The binder in this story covers a loop-rich patch of the gliding motility lipoprotein GldH from Muribaculaceae. Tyrosine rings and long arginine side chains make up much of this surface, along with an exposed isoleucine and several backbone groups free to form hydrogen bonds.

Target sequence: MTIRRHIPTAAGRLATAVLAAVAVSCGGNGEINSFAHIPHDGWAYGDTVKFDIDSAMRIEQPLHIALRHNDSYPYRNLYLEVSLEDDSHNIRRDTIGIELCDIYGHWYGHGIGASMQIEAPTKTTVDNSTRRVNIRHVMRVDTLTGIELVGITGQSLKR

The starting minibinder, 65 residues long: MSEKEYELNQVPIDSPGTLDGEPSNFLSVKDGRVYVRYPSGEIRAADVSKARITDDDRVEVLDAD

Predicted complex (target, then binder):
Amino acid sequence: MTIRRHIPTAAGRLATAVLAAVAVSCGGNGEINSFAHIPHDGWAYGDTVKFDIDSAMRIEQPLHIALRHNDSYPYRNLYLEVSLEDDSHNIRRDTIGIELCDIYGHWYGHGIGASMQIEAPTKTTVDNSTRRVNIRHVMRVDTLTGIELVGITGQSLKR
Amino acid sequence: MSEKEYELNQVPIDSPGTLDGEPSNFLSVKDGRVYVRYPSGEIRAADVSKARITDDDRVEVLDAD
């Protein structure tokens, strides 16, 4: 049961919306590169972003998290739960903390305008059994504002 | 990372608080240390074990010995 930040405005009858990844993989060398937009109204605690891993991308590669946030994001950190589902229905979970600014509040990310982009490694890898990567925030708020985009990327071996 | 660091990282940057009773704003927590800024601009650090979050979401640090 997700917490109810039910809140999608809408009202009434509907449960918490689930954000689906909408990025079509570019594919080519098998490197993952998928992104999802977070609604302007915020990222609800119960909303899990889901990235289906195409079979061409099920090769061993490190998993990185890409983020875009605006300058109104109120915290120094972002805590995420990243889970990988395999084709045997096993799930590996990892909680990661991404530092978004230094101890003085200066953003690490770079960008144009009011948005900052940053990429962080995880402790896990995609491999030939990985069907899906799921990401949700684990900040202690019902709806997290200031995150614009969440993505997963692989890392090539080039410099 | 300790549970207290995880909780303090849920506090917005520049949230009001105190260090040893004196007004100070919360900046960050990193590597077992909590950082706060006085109105003068001076930044002070204390062991994270000396910090707590009050019922009204302020960071109180009691570091005097």

The binder's first helix lies against target Tyr79 and Arg140, the following loop runs along target Pro74 to Arg76, and its strands cover target Ile103 and Tyr104. Each round mutates the best design so far, the incumbent. Every structure, gain, loss and tie here is computed, not measured.

## Round 1: Ser28Ala

Ser28, on the binder's second strand, rests against target Arg76 and Ile103 and hydrogen-bonds to the latter's backbone. The Ser28Ala variant is predicted to bind more strongly, and it becomes the incumbent. Alanine gives up the hydrogen bond but keeps both neighbours, suggesting that a methyl group suits this spot better than a polar side chain.

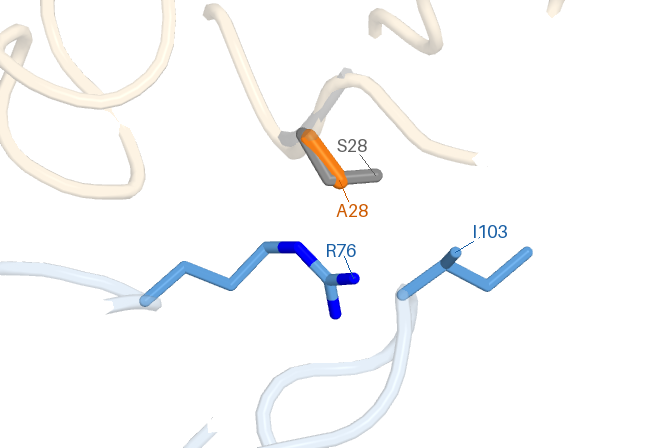
Ser28Ala, with the old side chain in gray, the new one in orange, and target Arg76 and Ile103 in blue. Dashes in these pictures mark polar contacts in a single prediction; the discussion ignores those that don't recur across predictions.

## Round 2: Leu27Gln

Next door, binder Leu27 only grazes target Arg76 and Ile103. With Leu27Gln, predicted binding goes up, and the mutation is kept. Glutamine hydrogen-bonds to the backbone of target Ile103, while the backbone of binder Val29 gains a bond to target Arg76. These polar links may explain the gain.

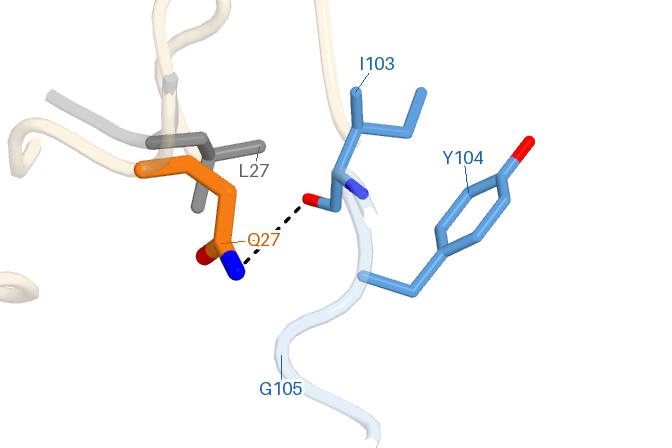
Leu27Gln beside target Ile103, Tyr104 and Gly105.

## Round 3: Asn9Thr + Gln27Val

Asn9, in the binder's helix, touches and hydrogen-bonds to both Asn77 and Tyr79 of the target, while binder Gln27 holds its new backbone bond. The double mutant is predicted to perform far worse than the incumbent. Thr9 merely leans on target Tyr79, and Val27 on target Ile103. Lost hydrogen bonds are the likely cost, though the blame cannot be divided.

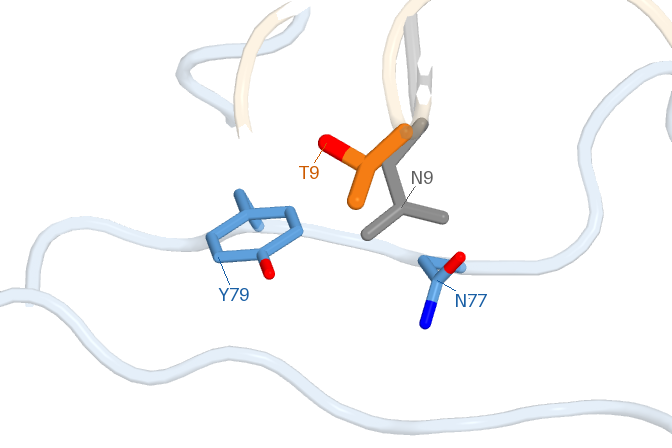
Asn9Thr with target Asn77 and Tyr79.

## Round 4: Tyr6Ile + Ala28Gln

Binder Tyr6, in the helix, sits against target Tyr79, and binder Ala28 against target Ile103. For this variant, computed affinity falls sharply. No reliable bound arrangement emerges, so there are no contacts to interpret. Removing a ring or crowding a small site could each be responsible.

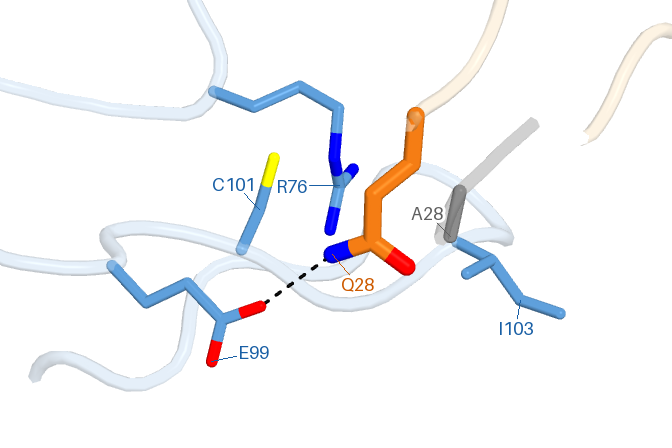
Ala28Gln among target Arg76, Glu99, Cys101 and Ile103.

## Round 5: Gln27Ile

Binder Gln27, bonded to the backbone of target Ile103, now changes alone. The resulting binder is modelled as looser than the incumbent. Isoleucine touches Ile103 but cannot replace the hydrogen bond, and binder Ala28 and Lys30 lose their contact with that residue. A few new contacts elsewhere apparently do not compensate.

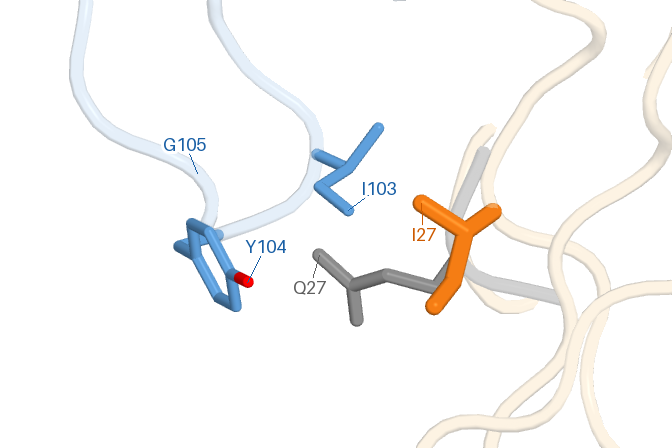
Gln27Ile beside target Ile103, Tyr104 and Gly105.

## Round 6: Asn9Asp

This mutation turns the amide of binder Asn9, nestled against target Asn77 and Tyr79, into an acid. With it in place, the binder is expected to hold the target about as before, and the incumbent stays. Aspartate loses the backbone bond to Asn77 but retains both neighbours and the hydrogen bond to Tyr79. Shape and hydrogen bonding seem to matter more here than neutrality.

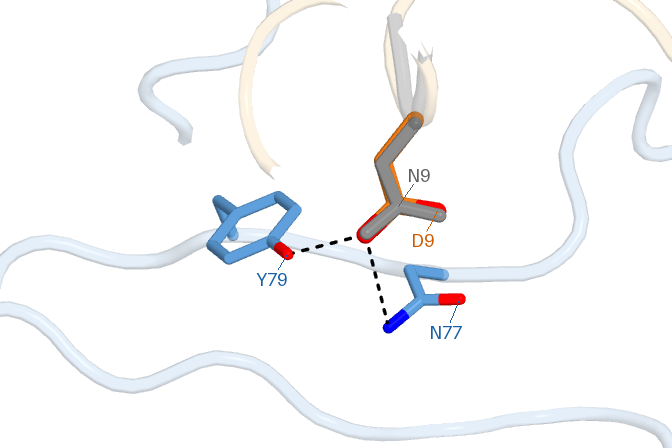
Asn9Asp with target Asn77 and Tyr79.

## Round 7: Ile13Gln + Tyr35Gln

Binder loop residue Ile13 pairs its backbone with that of target Pro74 and lies against target Tyr75 and Arg76. Tyr35, on the binder's third strand, covers target Ile103. This variant is predicted to bind much less strongly. Yet the contacts persist, and Gln13 even adds a bond to the Tyr75 backbone, so they do not explain the drop. Trading hydrophobic surface for amides might.

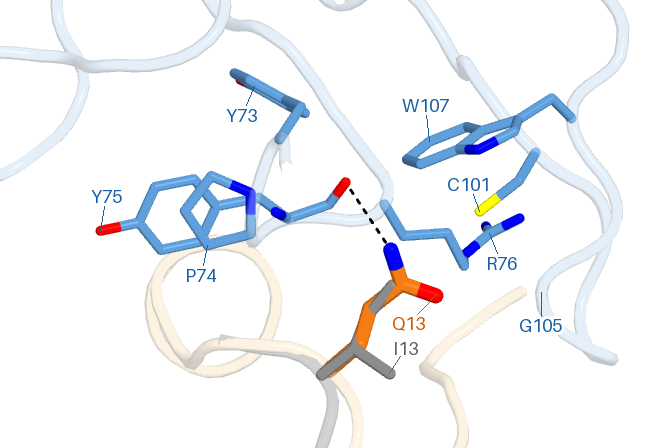
Ile13Gln amid target residues including Pro74, Tyr75, Arg76 and Trp107.

## Round 8: Asn9Phe + Ile13Ala

Binder Asn9 bonds to target Asn77 and Tyr79, and binder Ile13 rests on target Tyr75 and Arg76. With both replaced, modelled binding is far down on the incumbent. Phenylalanine reaches target Gly97 but loses both hydrogen bonds, while alanine no longer touches Tyr75. Either change could be costly.

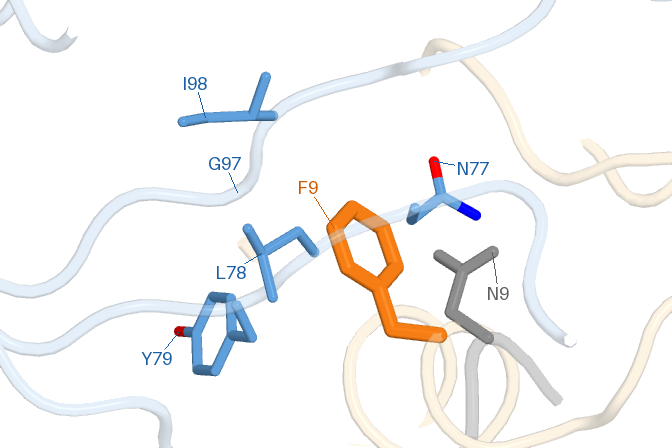
Asn9Phe near target Asn77, Tyr79 and Gly97.

## Round 9: Glu7Arg

Glu7, on the binder's helix, just brushes target Arg140. The Glu7Arg form is predicted to perform on a par with the incumbent, and is not kept. It places a positive charge near Arg140, but the position is presumably peripheral enough to tolerate that.

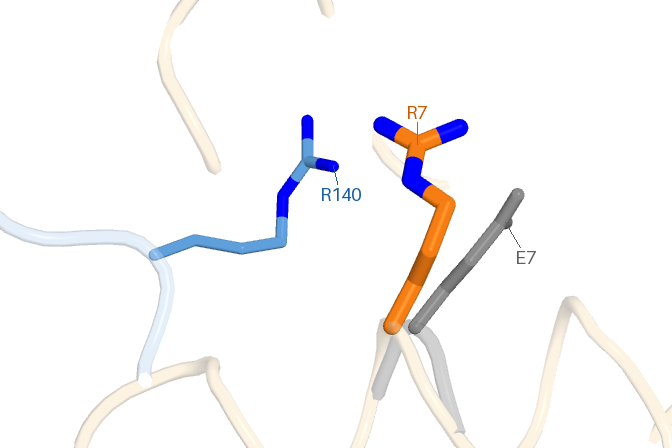
Glu7Arg next to target Arg140.

## Round 10: Tyr35Asp

Here binder Tyr35, whose ring lies on target Ile103, changes by itself. Predicted affinity falls steeply relative to the incumbent. The short aspartate hardly reaches Ile103, binder Lys30 also slips off it, and binder Val29 loses its bond to target Arg76. This hydrophobic spot appears to need a large, mostly nonpolar cover.

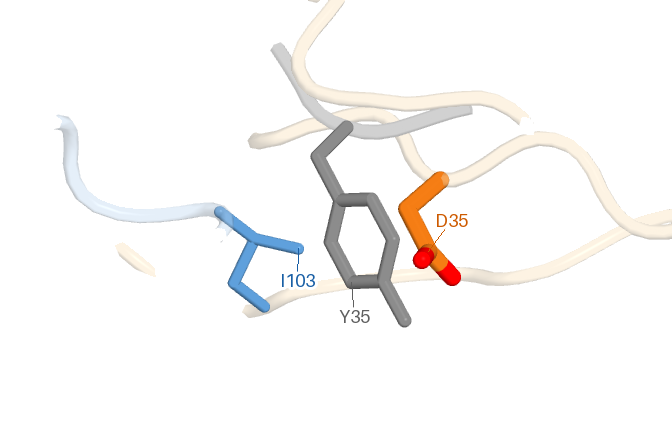
Tyr35Asp with target Ile103.

## Round 11: Asn9Phe + Lys30His

Binder Asn9 engages target Asn77 and Tyr79. Lys30, on the binder's second strand, forms a salt bridge with target Glu99, touches Ile103 and sits near the similarly charged Arg76. The double mutant is expected to be a far looser binder than the incumbent. Its placement on the target is too uncertain to read, though losing the hydrogen bonds and the salt bridge is a plausible cause.

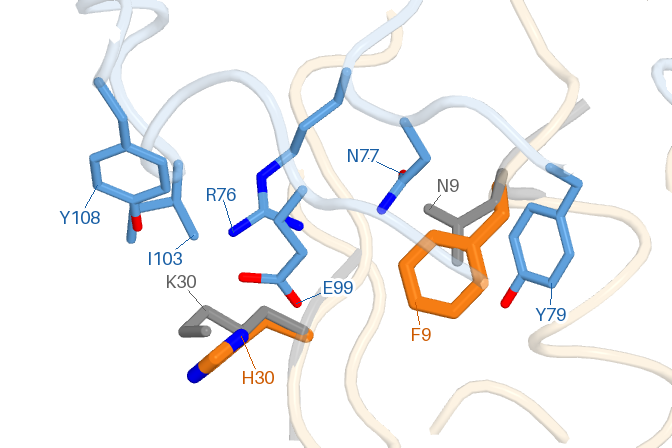
Asn9Phe + Lys30His with target residues including Asn77, Tyr79, Glu99 and Ile103.

## Round 12: Gln10Ala

Gln10, in the binder's helix, contacts target Tyr79 and Arg140 and hydrogen-bonds to the Arg140 backbone. Once it is trimmed to alanine, the binder is expected to hold on much more loosely. Only a contact with Arg140 survives at this position, and the binder shifts on the target, suggesting that the amide acts as an anchor.

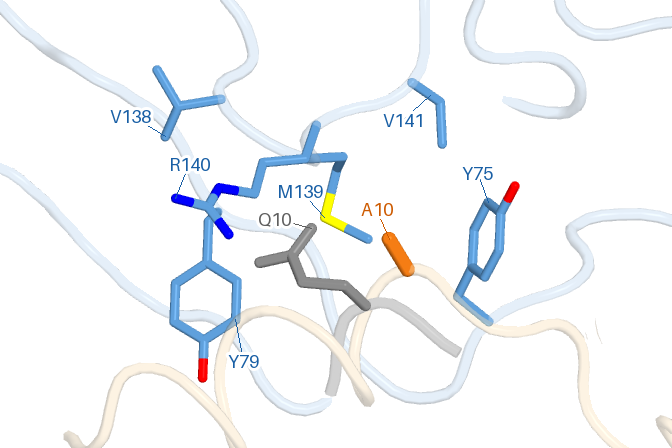
Gln10Ala among target Tyr75, Tyr79 and Val138 to Val141.

## Round 13: Gln10Asn + Val29Ala

Binder Gln10, bonded to the target's Arg140 backbone, changes together with binder Val29, whose own backbone bonds to target Arg76. This variant is predicted to bind more strongly, and it becomes the incumbent.

Asparagine preserves the Arg140 bond and nestles against target Met139 instead of Tyr79, while binder Asn9 gains contact with Arg76. Ala29 scarcely touches Arg76, and the hydrogen bonds from binder positions 27 and 29 both disappear. The shorter amide may seat the helix better, but neither mutation is tested alone.

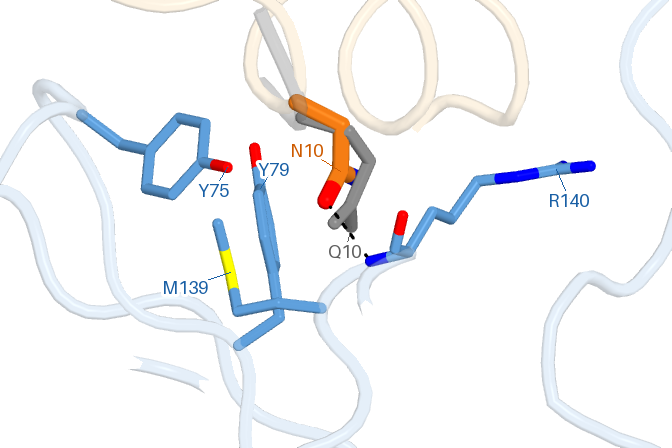
Gln10Asn, with the old binder laid onto the new pose, near target Tyr75, Tyr79, Met139 and Arg140.

## Round 14: Asp57Glu

Asp57, on the binder's sixth strand, forms a salt bridge with target Arg4. With Asp57Glu, predicted binding is flat, so aspartate stays. Glutamate makes no lasting contact with the target, which suggests that the bridge contributes little.

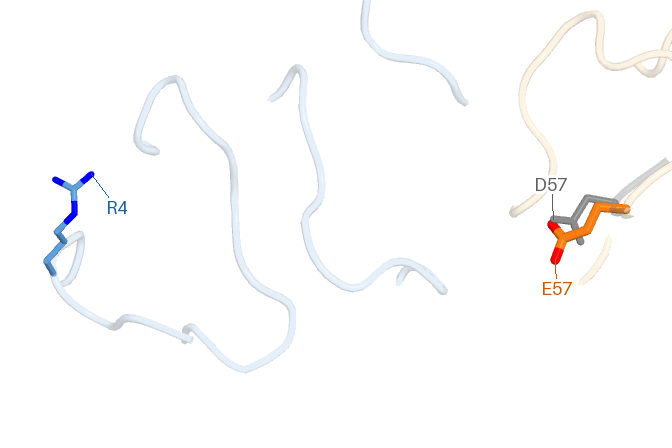
Asp57Glu with target Arg4.

## Round 15: Ile53Val

Ile53, on the binder's fifth strand, has no consistent partner on the target. The valine form is predicted to perform about as well as the incumbent, which remains in place. Valine has no partner either, so the missing methyl group probably goes unnoticed at the interface.

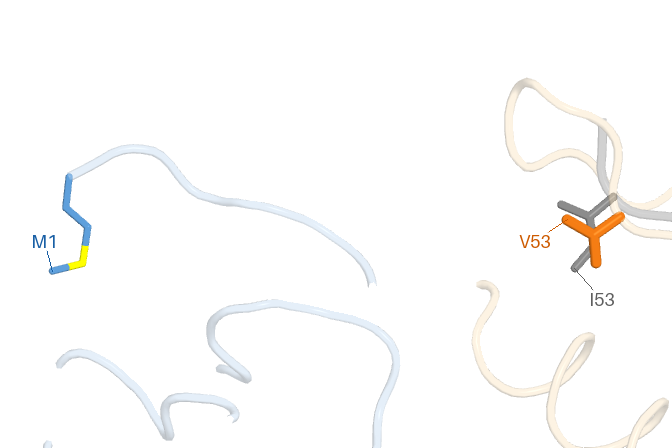
Ile53Val with target Met1.

## Round 16: Asn9Arg

Binder Asn9 now touches target Arg76, Asn77 and Tyr79, and still hydrogen-bonds to the last. For Asn9Arg, computed affinity drops a long way. Arginine reaches target Met139 and the Val138 backbone but gives up the Tyr79 bond. Meanwhile, binder Tyr6 loses its own bond to Val138 and its contact with target Arg140. The long side chain seems to displace its neighbour.

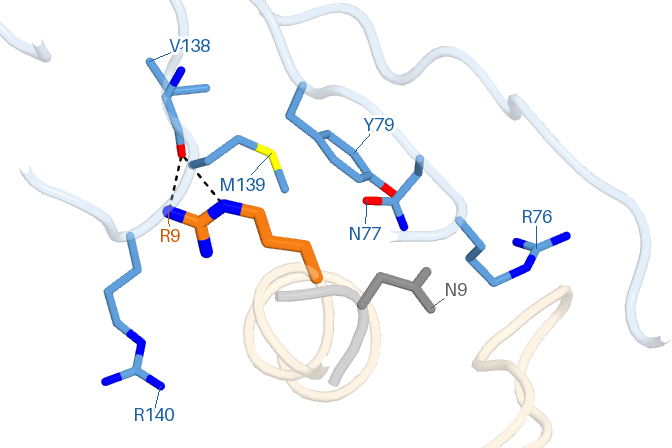
Asn9Arg among target Arg76, Asn77, Tyr79 and Val138 to Arg140.

## Round 17: Ala28Ser

Binder Ala28, tucked against target Arg76 and Ile103, returns to serine. This binder is modelled as looser than the incumbent, so alanine stays. Serine loses the Ile103 contact without recovering its original hydrogen bond, and binder Asn9 comes away from Arg76. As in round 1, the site appears to prefer a small nonpolar group.

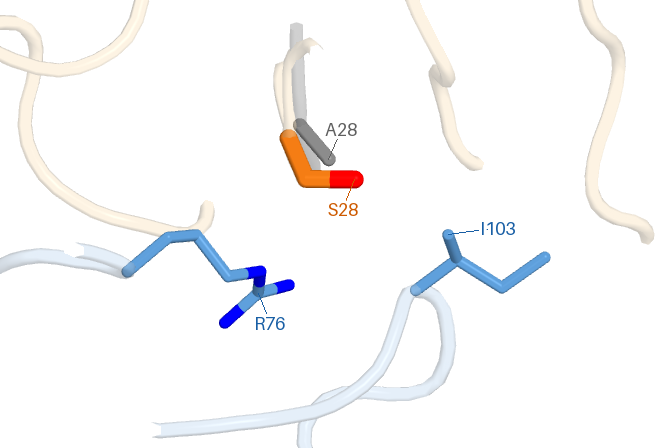
Ala28Ser with target Arg76 and Ile103.

## What GldH wants from a binder

The best design is the round 13 incumbent, which carries Gln10Asn + Leu27Gln + Ser28Ala + Val29Ala. It is predicted to bind far better than the start, and its interface is modelled with confidence.

Final sequence: MSEKEYELNNVPIDSPGTLDGEPSNFQAAKDGRVYVRYPSGEIRAADVSKARITDDDRVEVLDAD

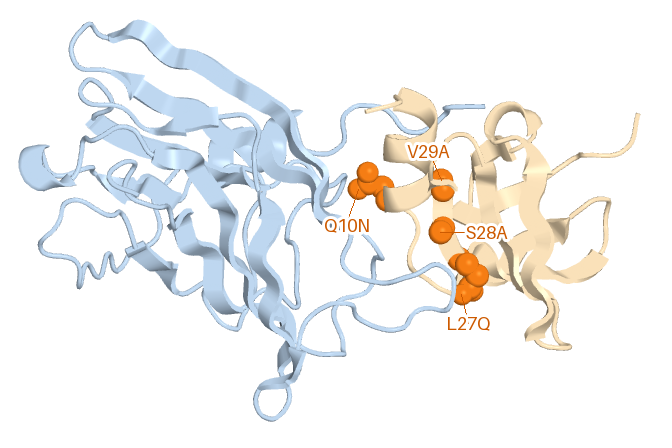
The final complex, with the target in pale blue, the binder in pale orange and the side chains that differ from the start as orange spheres.

On the binder's helix, the predictions favor compact hydrogen-bonding side chains: asparagine or aspartate at position 9 for target Tyr79, and an amide at position 10 for the target's Arg140 backbone. On the strands, they favor alanine at 28 and tyrosine at 35 against target Ile103. They also put glutamine ahead of leucine and isoleucine at 27, although its hydrogen bond is absent from the final model.

Binder Tyr6, Ile13 and Lys30 look worth keeping for their packing or charge pairing, but each is only ever changed alongside another residue. Binder positions 7, 53 and 57 tolerate the substitutions tried.

The predictions argue against a bulky residue at 9, stripping the amide from 10, and putting serine at 28 or an acid at 35. Overall, they favor nonpolar cover for the target's exposed isoleucine, and polar groups sized to meet its Tyr79 and open backbone.